Biochemist: The target is a bacterial DNA polymerase beta protein, possibly just one domain of it.

Target sequence: MIRLNSAQQNKLKKAGVIALFLFGSKALGVDGPLSDTDIAILLDKKVPEDQIFRKSVDYEYFISNLFPKIKDIEVTLLNNAPIGLQTTILREGKLLFCADYQKLADFREKTIILACDLLPFIQYHQQNFLNRFYANTT

Starting antibody Fv: VH: QVQLQESGPGLVKPSETLSLTCAVSGYSVEDFQQIGWIRQPPGKGLEWIGSIDVLDIIRYNPSLKSRVTISVDTSKNQFSLKLSSVTAADTAVYYCAGSVDYSDSFDNWGQGTLVTVSS VL: QSVLTQPPSVSAAPGQKVTISCSGSSSNIGGYSVSWYQQLPGTAPKRLIYDNNKRPSGIPDRFSGSKSGTSATLGITGLQTGDEADYYCGTWDNGRYYVFGGGTKLEIK

The predicted pose of the binder on its target:
């Protein structure tokens, strides 16, 4: 289990990190020796679309230095992730750090609302795709 | 109230090392989103020298990279610039600067100090 | 030569409007937030605009910024003699290097 000391928590707060999650195979306990450690960060301010790659690299370097004993860290900017990945991380991820529980709660609520608004649309198109696929097989 | 103040020798001989210090008052140097140095040759425009951000990532102007070191002394609440092997082309007003907000810009500047490179 | 291109000078009468352009590329203005800095004679630069179009506290609303494609524009309305200064745009290039425009001298005539 990843645990943070006061110095690590202070560095995360100064870096604008609201919350830190472990997700993916290591969070679910199905990891192998070659598995990456998937870390998601919720930032206080959403990164502009044209800066996502650079900021991901910068935060990946920062997180790797914060946890020097953890190898092969990959960082996801939760604010900018697709809605499906956001809901998965919020549901299945393990919360490692939180600087502002109200802002995290606000983000969870916004994400749930958006996911619920899109669910009937997603299910309708998935069903239509499957119907067309099976109709074309003989 | 955040204040930045440059200090260091106003005259440096060619081939020597230019060394400047920025004293920070009214704010902790480690709380800036970034801190750095910008220079301005007399009658010319602004040139970014380099910066260090809150993630401890250091970036340097590629034209100066081999000669520049930026460092932070949190115990003195200061940060520093060293520029080695100076020539007359390094004569400029040197500013320390930083950002307190989350913008990618410089919202706080020192008053600047003229450094002349001359024999 | 500056990576960001600004006109060397502009001039206008008191009370008029002026715009100052800053031309870059997809690696800088096209991909990153633009800031504008005012440098009054004999003084350090002061930030006028950040995040393309936002004003810091204490900057009057007659200063405005905008960005379209790979170009940015600083607008100044109701020109006053105290606006006579050098103006610089600034932004990140490829997220790795901070670059300033060459500067524009505003003359009030």
């Amino acid at each position: 289990m990843i645990r943070l000391n006061s110095a690590q928590q202070n560095k995360l707060k100064k870096a604008g990190v609201i919350a830190l999650f472990l997700f993916g195979s290591k969070a679910l306990g199905v990891d192998g020796p070659l598995s990456d450690t998937d870390i998601a960060i919720l930032l206080d301010k959403k990164v502009p679309e044209d800066q996502i790659f650079r900021k991901s690299v910068d935060y990946e370097y920062f997180i790797s230095n914060l946890f020097p004993k953890i190898k092969d860290i990959e960082v996801t900017l939760l604010n900018n992730a697709p809605i499906g990945l956001q809901t998965t991380i919020l549901r299945e991820g393990k919360l490692l750090f939180c600087a502002d529980y109200q802002k995290l709660a606000d983000f969870r609520e916004k994400t749930i609302i958006l996911a619920c608004d899109l669910l009937p649309f997603i299910q309708y198109h998935q069903q239509n795709f499957l119907n067309r696929f099976y109709a074309n097989t003989t | 109230q955040v204040q930045l103040q440059e200090s260091g020798p106003g005259l440096v001989k060619p081939s020597e090392t230019l060394s400047l210090t920025c004293a920070v008052s009214g704010y902790s140097v480690e709380d800036f989103q970034q801190i750095g140095w910008i220079r301005q040759p007399p009658g010319k425009g602004l040139e970014w020298i380099g910066s260090i951000d809150v993630l401890d990532i250091i970036r340097y102007n590629p034209s100066l990279k081999s000669r520049v070191t930026i460092s932070v002394d949190t115990s003195k609440n200061q940060f520093s610039l060293k520029l080695s092997s100076v020539t007359a082309a390094d004569t400029a007003v040197y500013y320390c600067a930083g950002s307190v907000d989350y913008s990618d810009s410089f919202d706080n500047w020192g008053q600047g100090t003229l450094v002349t490179v001359s024999s | 030569q500056s990576v960001l291109t600004q006109p060397p000078s502009v001039s206008a009468a008191p009370g008029q409007k002026v715009t100052i352009s800053c031309s870059g590329s997809s690696s800088n203005i096209g991909g990153y937030s633009v800031s504008w800095y005012q440098q009054l004679p004999g003084t350090a630069p002061k930030r006028l605009i950040y995040d393309n179009n936002k004003r810091p506290s204490g900057i009057p609303d007659r200063f405005s910024g905008s960005k379209s494609g790979t170009s940015a524009t600083l607008g100044i309305t109701g020109l006053q003699t105290g606006d006579e200064a050098d103006y610089y745009c600034g932004t990140w290039d490829n997220g790795r290097y901070y670059v300033f425009g060459g500067g524009t001298k505003l003359e009030i005539k």

Every structure and binding effect here is computed rather than measured.

Numbering sequentially along each chain, does changing VH Leu55 to Ser confer improved recognition of the target?

Structural biologist: No, predicted recognition worsens. This CDR-H2 change trades a hydrophobic side chain for a small polar one, but neither design has a reliable pose, so contacts cannot explain the result. Leu55 stays.

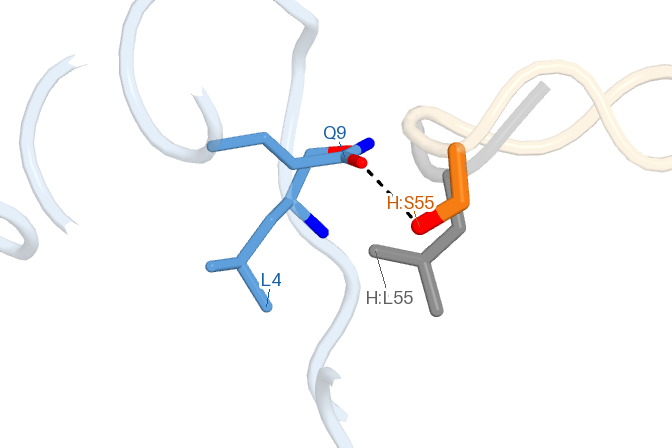
VH Leu55 to Ser near target Leu4 and Gln9, with the old binder overlaid on the new pose, the old side chain gray, the new one orange and target residues blue. Throughout, dashed lines are the polar contacts of just the one model drawn; the text counts only contacts that most of the models share.

Biochemist: Is VH Val54 to Ile bad news for binding?

Structural biologist: No, the prediction is good news. A credible pose appears, with this CDR-H2 isoleucine resting against Lys14 and Ala15 on a target helix. Its extra carbon probably helps it reach their nonpolar atoms. This mutant becomes the baseline.

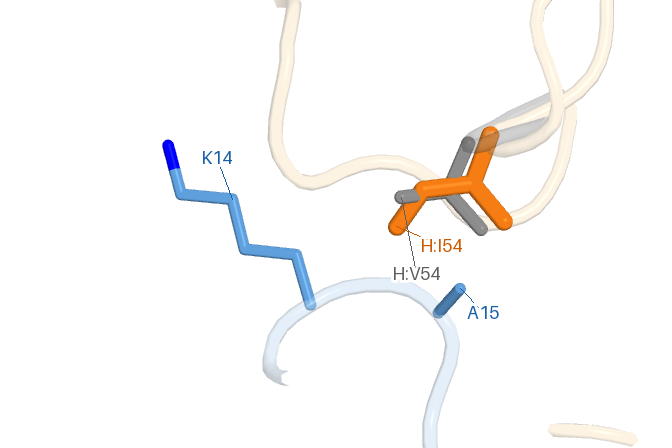
VH Val54 to Ile, with target Lys14 and Ala15.

Biochemist: Does the VH Ile57 to Val mutant lose or gain affinity relative to the baseline?

Structural biologist: It loses a great deal of predicted affinity. Ile57, also in CDR-H2, lies against the target's helical Asp58 and Tyr61, and with valine the pose becomes uncertain. The shorter side chain may leave that surface poorly covered, so Ile57 stays.

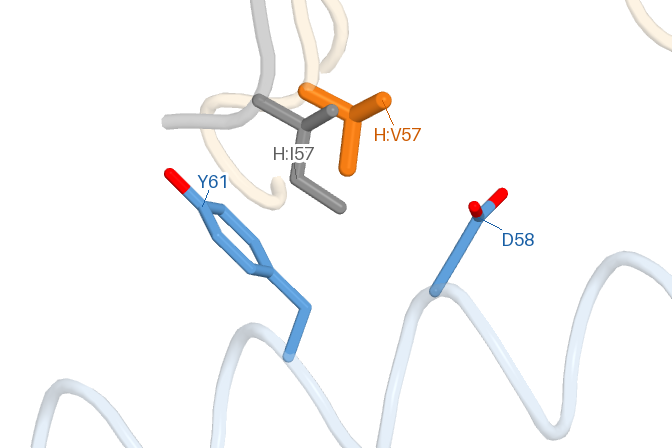
VH Ile57 to Val, with target Asp58 and Tyr61.

Biochemist: Does VL Tyr32 to Ser make the binder stick better?

Structural biologist: No, predicted binding stays roughly where it is. The CDR-L1 tyrosine only grazes target Asp50 and Arg54, and serine just brushes Asp50. The ring apparently contributes little, and the baseline stands.

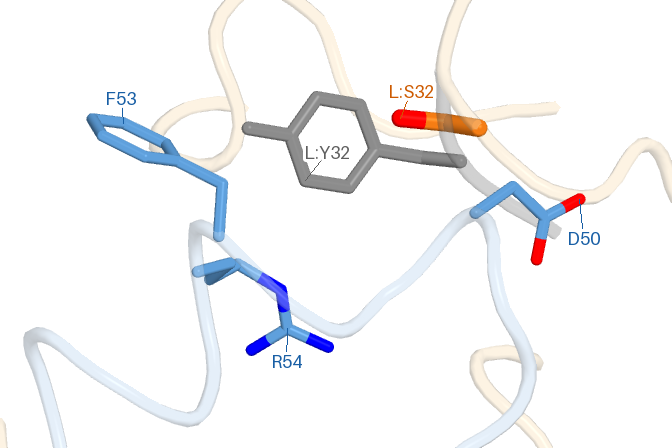
VL Tyr32 to Ser, with target Asp50, Phe53 and Arg54.

Biochemist: Explain what VL Tyr32 to Asp does to binding.

Structural biologist: It greatly enhances predicted binding. Aspartate replaces those glancing contacts with a salt bridge to the target's helical Arg54, and the pose shifts. VH Asp104 now also lies against that arginine and pairs with its charge, while VL Asp51 hydrogen-bonds to target Gln51. VH Asp56 gives up its salt bridge to target Lys11. Since serine makes little difference, the negative charge is the likely cause. This is the new baseline.

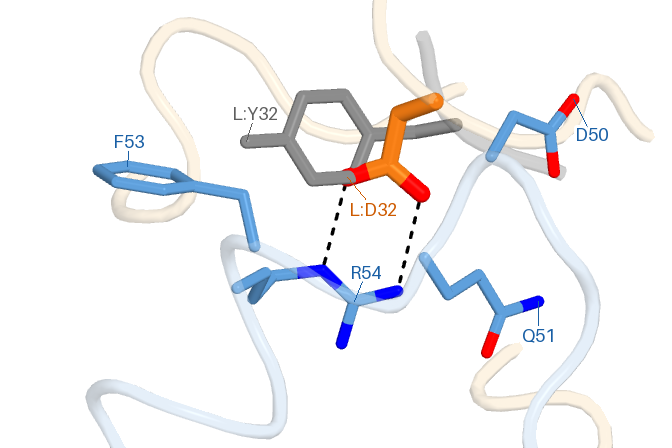
VL Tyr32 to Asp, with target Asp50, Gln51, Phe53 and Arg54.

Biochemist: Does VL Asn52 to Ser improve recognition?

Structural biologist: No, predicted recognition is essentially unaffected. The CDR-L2 asparagine hydrogen-bonds to target Asp50, which the shorter serine hardly reaches. That bond seems dispensable, but with nothing gained, Asn52 remains.

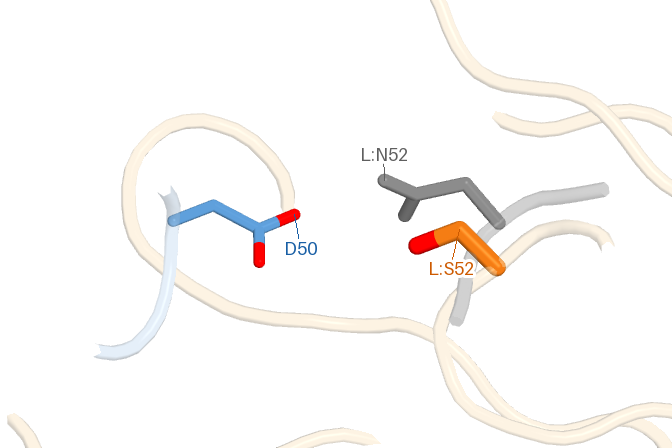
VL Asn52 to Ser, with target Asp50.

Biochemist: Is VL Ser33 to Tyr bad news for the binder?

Structural biologist: Yes, very bad news for predicted binding. Ser33 in CDR-L1 hydrogen-bonds to target Asp50 and Gln51 and nestles against the latter. Tyrosine instead lies on the target's loop residues Lys45 and Pro48, and the pose moves. VH picks up contacts around target Lys14 and Ala15, but VH Leu55 leaves Ala15 and VH Asp104 loses Arg54. The ring is probably too large for the serine's place, and the change is dropped.

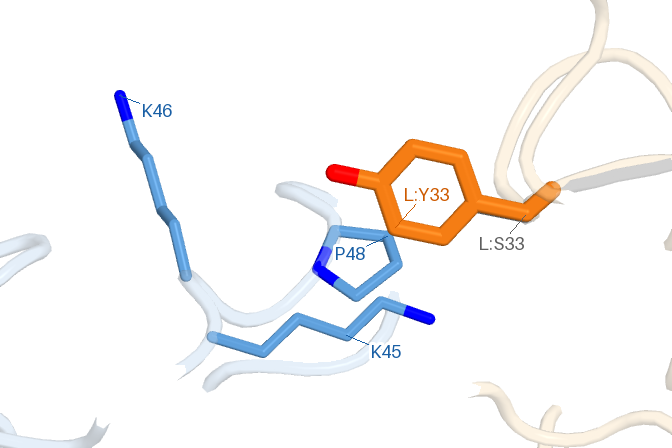
VL Ser33 to Tyr, with target Lys45, Lys46 and Pro48 and the old binder overlaid on the new pose.

Biochemist: Does VL Gly30 to Arg lose or gain affinity?

Structural biologist: Neither, by prediction. This CDR-L1 glycine has no consistent target contact, and arginine only skims target Asp50, without a salt bridge. Elsewhere, VH Asp31 loses its salt bridge to target Lys14. The baseline keeps glycine.

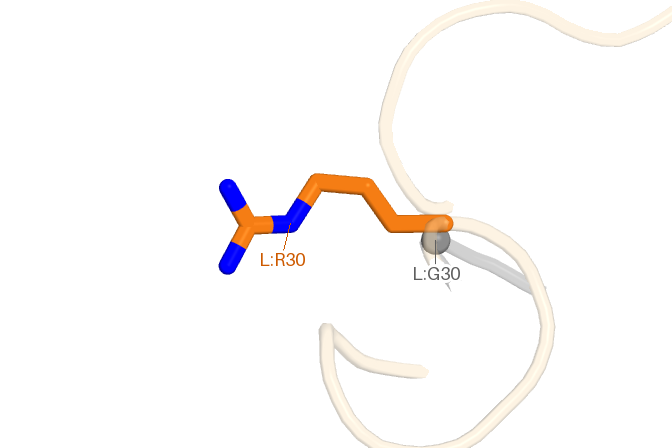
VL Gly30 to Arg, with no target residue close enough to draw.

Biochemist: Does VL Asn94 to Ser help the binder stick?

Structural biologist: No, computed binding is about the same. Neither side chain at this CDR-L3 position makes lasting contact with the target, which probably explains the indifference. Asn94 stays.

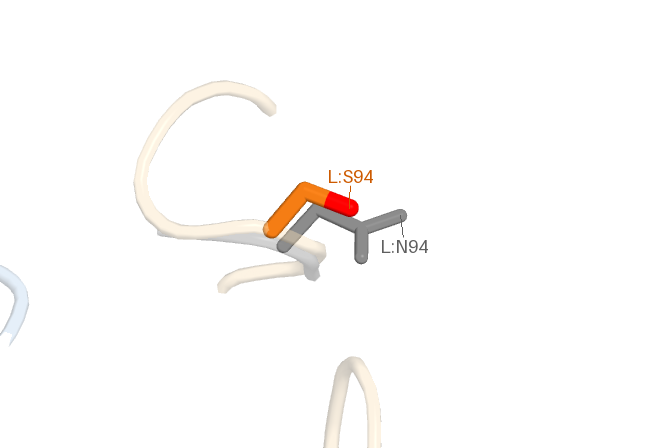
VL Asn94 to Ser, with no target residue within drawing range.

Biochemist: Explain the effect of VL Asp32 to Lys.

Structural biologist: It severely impairs predicted binding. The salt bridge to target Arg54 disappears, and lysine merely grazes target Gln51. The pose shifts, VH Asp104 loses contact with target Arg54 and its salt bridge to Lys55, and VH Ile54 replaces VH Leu55 on target Ala15. A positive charge presumably suits this basic patch poorly. Asp32 is retained.

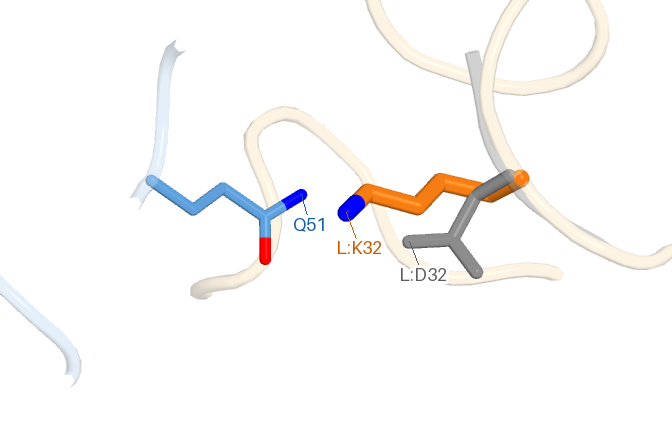
VL Asp32 to Lys, with target Gln51 and the old binder overlaid on the new pose.

Biochemist: Does VL Ser33 to Gly confer better recognition?

Structural biologist: No, predicted recognition worsens. Without the hydroxyl, the hydrogen bonds to target Asp50 and Gln51 go, leaving a faint contact with Asp50. VH Tyr102 gains a backbone hydrogen bond to target Gln51, while VH Asp31 loses its pairing with target Lys14. Taken with the tyrosine mutant, this suggests the position needs a small hydrogen-bonding side chain. Serine stays.

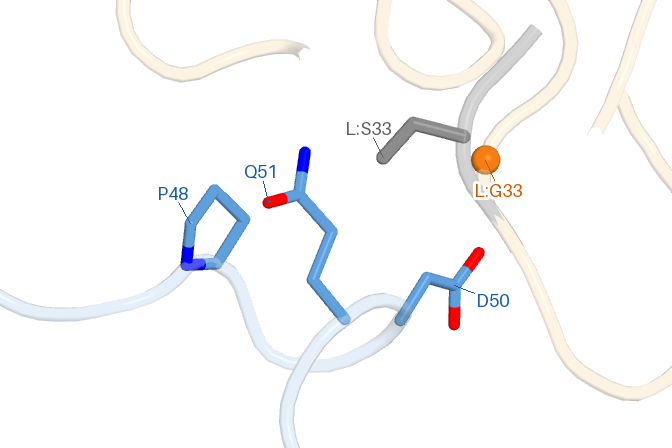
VL Ser33 to Gly, with target Pro48, Asp50 and Gln51.

Biochemist: Is VH Ile54 to Trp bad news for binding?

Structural biologist: Yes, predicted binding suffers badly. Isoleucine sits against target Lys14, whereas tryptophan leaves no dependable pose. With valine apparently too short and tryptophan probably too bulky, fit seems to matter more than hydrophobicity alone. Ile54 is kept.

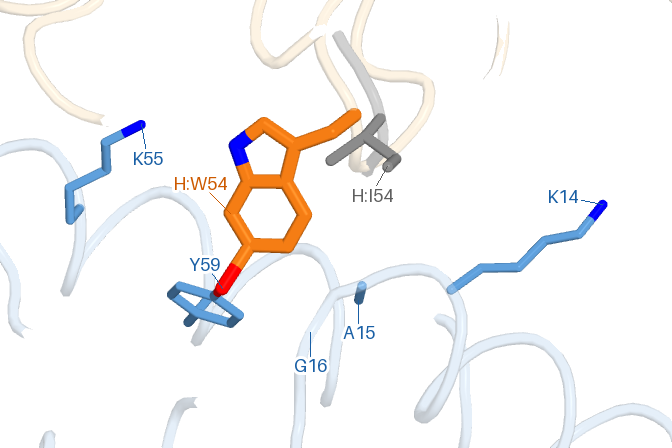
VH Ile54 to Trp, with target Lys14, Ala15, Gly16, Lys55 and Tyr59.

Biochemist: Does the VL Trp92 to Tyr mutant lose or gain affinity?

Structural biologist: It gains predicted affinity and becomes the baseline. Both rings at this CDR-L3 position lie against target Arg54, and aromatic faces generally suit arginine. The smaller ring may fit more comfortably, but the contacts themselves do not explain the gain.

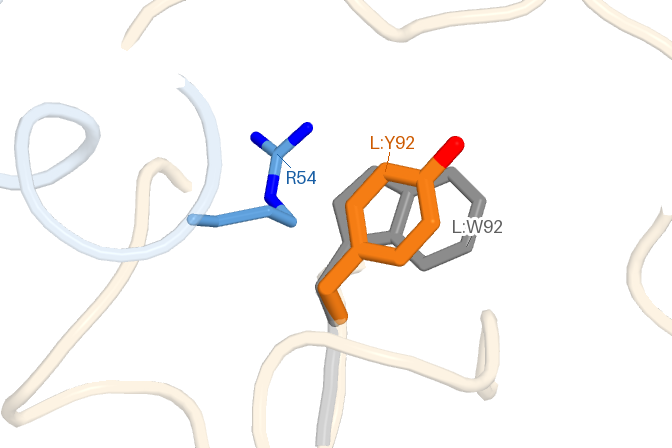
VL Trp92 to Tyr, with target Arg54.

Biochemist: Does VL Asp32 to Ser make the binder stick better?

Structural biologist: No, it makes predicted binding much worse. Serine gives up the salt bridge to target Arg54 and only brushes Asp50. VH Tyr102 and VH Asp104 gain contacts with target Gln51, but VH Asp104 loses its salt bridge to target Lys55, and VH Asp31 and VH Ile54 let go of target Lys14. Removing the charge is evidently costly even without reversing it, so aspartate stays.

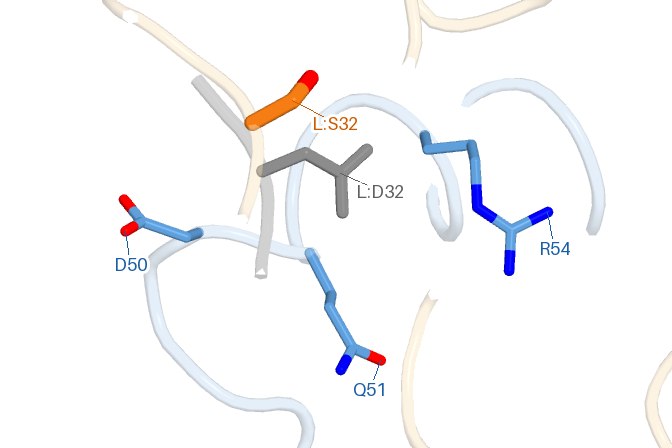
VL Asp32 to Ser, with target Asp50, Gln51 and Arg54.

Biochemist: Explain what VL Asp51 to Tyr does.

Structural biologist: It leaves predicted binding about unchanged. The CDR-L2 aspartate hydrogen-bonds to target Gln51, whereas tyrosine leans on target Pro48, and VH Ser103 gains a backbone hydrogen bond to Gln51. The new contacts may offset the lost one. The baseline keeps Asp51.

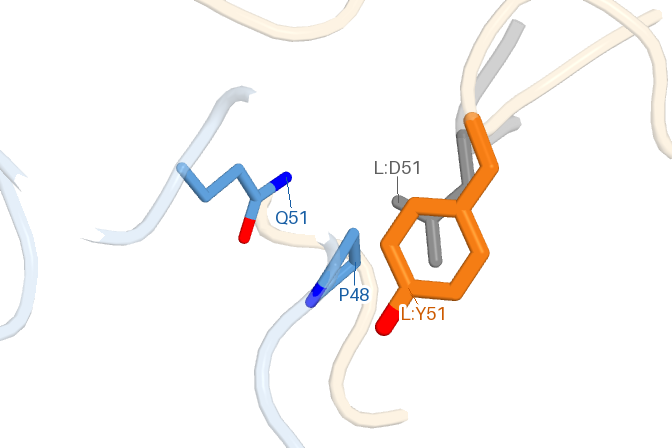
VL Asp51 to Tyr, with target Pro48 and Gln51.

Biochemist: Does VH Tyr102 to Pro improve recognition?

Structural biologist: No, modelled recognition holds about level. The CDR-H3 tyrosine hydrogen-bonds to Asp44 and rests against Lys45, both in a target loop. Proline keeps only the Lys45 contact, suggesting the hydrogen bond adds little. Tyr102 remains.

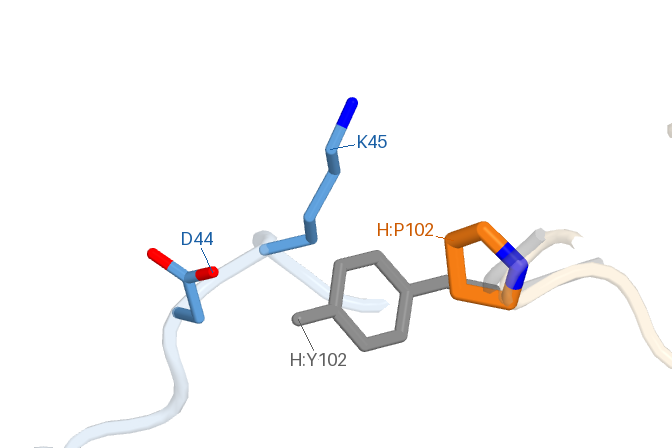
VH Tyr102 to Pro, with target Asp44 and Lys45.

Biochemist: Is VL Gly95 to Ser bad news for binding?

Structural biologist: No, it is predicted to be neither good nor bad. The CDR-L3 glycine scarcely meets target Arg54, while serine settles against both Phe53 and Arg54. The added contact brings no clear benefit, and glycine stays.

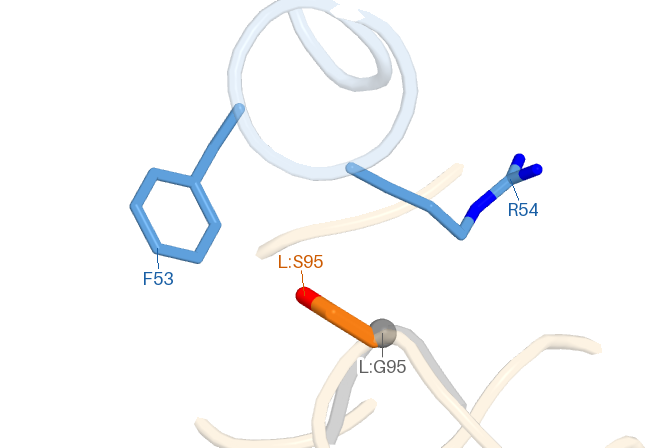
VL Gly95 to Ser, with target Phe53 and Arg54.

Biochemist: Which design is best overall?

Structural biologist: The one combining VH Val54 to Ile, VL Tyr32 to Asp and VL Trp92 to Tyr. It is predicted to bind far better than the starting design, with a confidently modelled interface.

Its sequence is: VH: QVQLQESGPGLVKPSETLSLTCAVSGYSVEDFQQIGWIRQPPGKGLEWIGSIDILDIIRYNPSLKSRVTISVDTSKNQFSLKLSSVTAADTAVYYCAGSVDYSDSFDNWGQGTLVTVSS VL: QSVLTQPPSVSAAPGQKVTISCSGSSSNIGGDSVSWYQQLPGTAPKRLIYDNNKRPSGIPDRFSGSKSGTSATLGITGLQTGDEADYYCGTYDNGRYYVFGGGTKLEIK

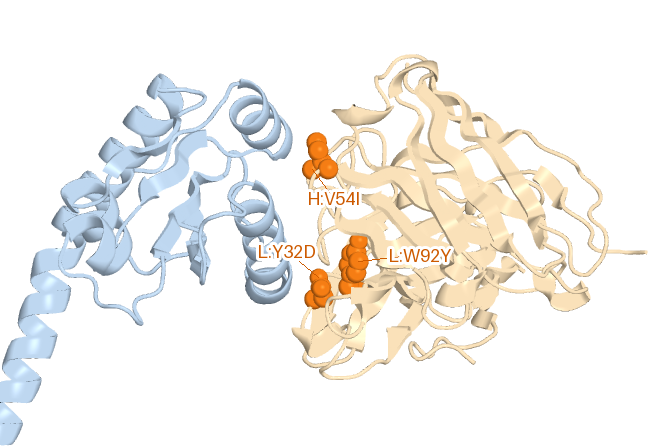
The whole final complex, with the target pale blue, the binder pale orange and side chains that differ from the start as orange spheres.

Biochemist: What does this target want from a binder?

Structural biologist: The predictions favor negative charge and an aromatic ring around target Arg54. VL Asp32 forms a salt bridge to it, VH Asp104 pairs with both it and neighboring Lys55, and VL Tyr92 lies against it, doing better than tryptophan. Nearby, target Asp50 and Gln51 favor a small hydrogen-bonding partner, VL Ser33.

They also favor well-fitted aliphatic side chains in CDR-H2: VH Ile54 on target Lys14, VH Leu55 on target Ala15, Asp58, Tyr59 and Phe62, and VH Ile57 on target Asp58 and Tyr61. Further salt bridges join VH Glu30 and Asp31 to target Lys14, VH Arg59 to target Asp58, and VL Lys67 to target Asp50, though no mutant changes these residues. VH Asp53, also untested, sits near the like charge of target Asp58.

VL positions 30, 51, 52, 94 and 95 and VH position 102 tolerate the changes tried. The predictions argue against removing or reversing the charge of VL Asp32, putting a ring or glycine at VL 33, shrinking the side chains at VH 54, 55 or 57, and placing anything as bulky as tryptophan at VH 54.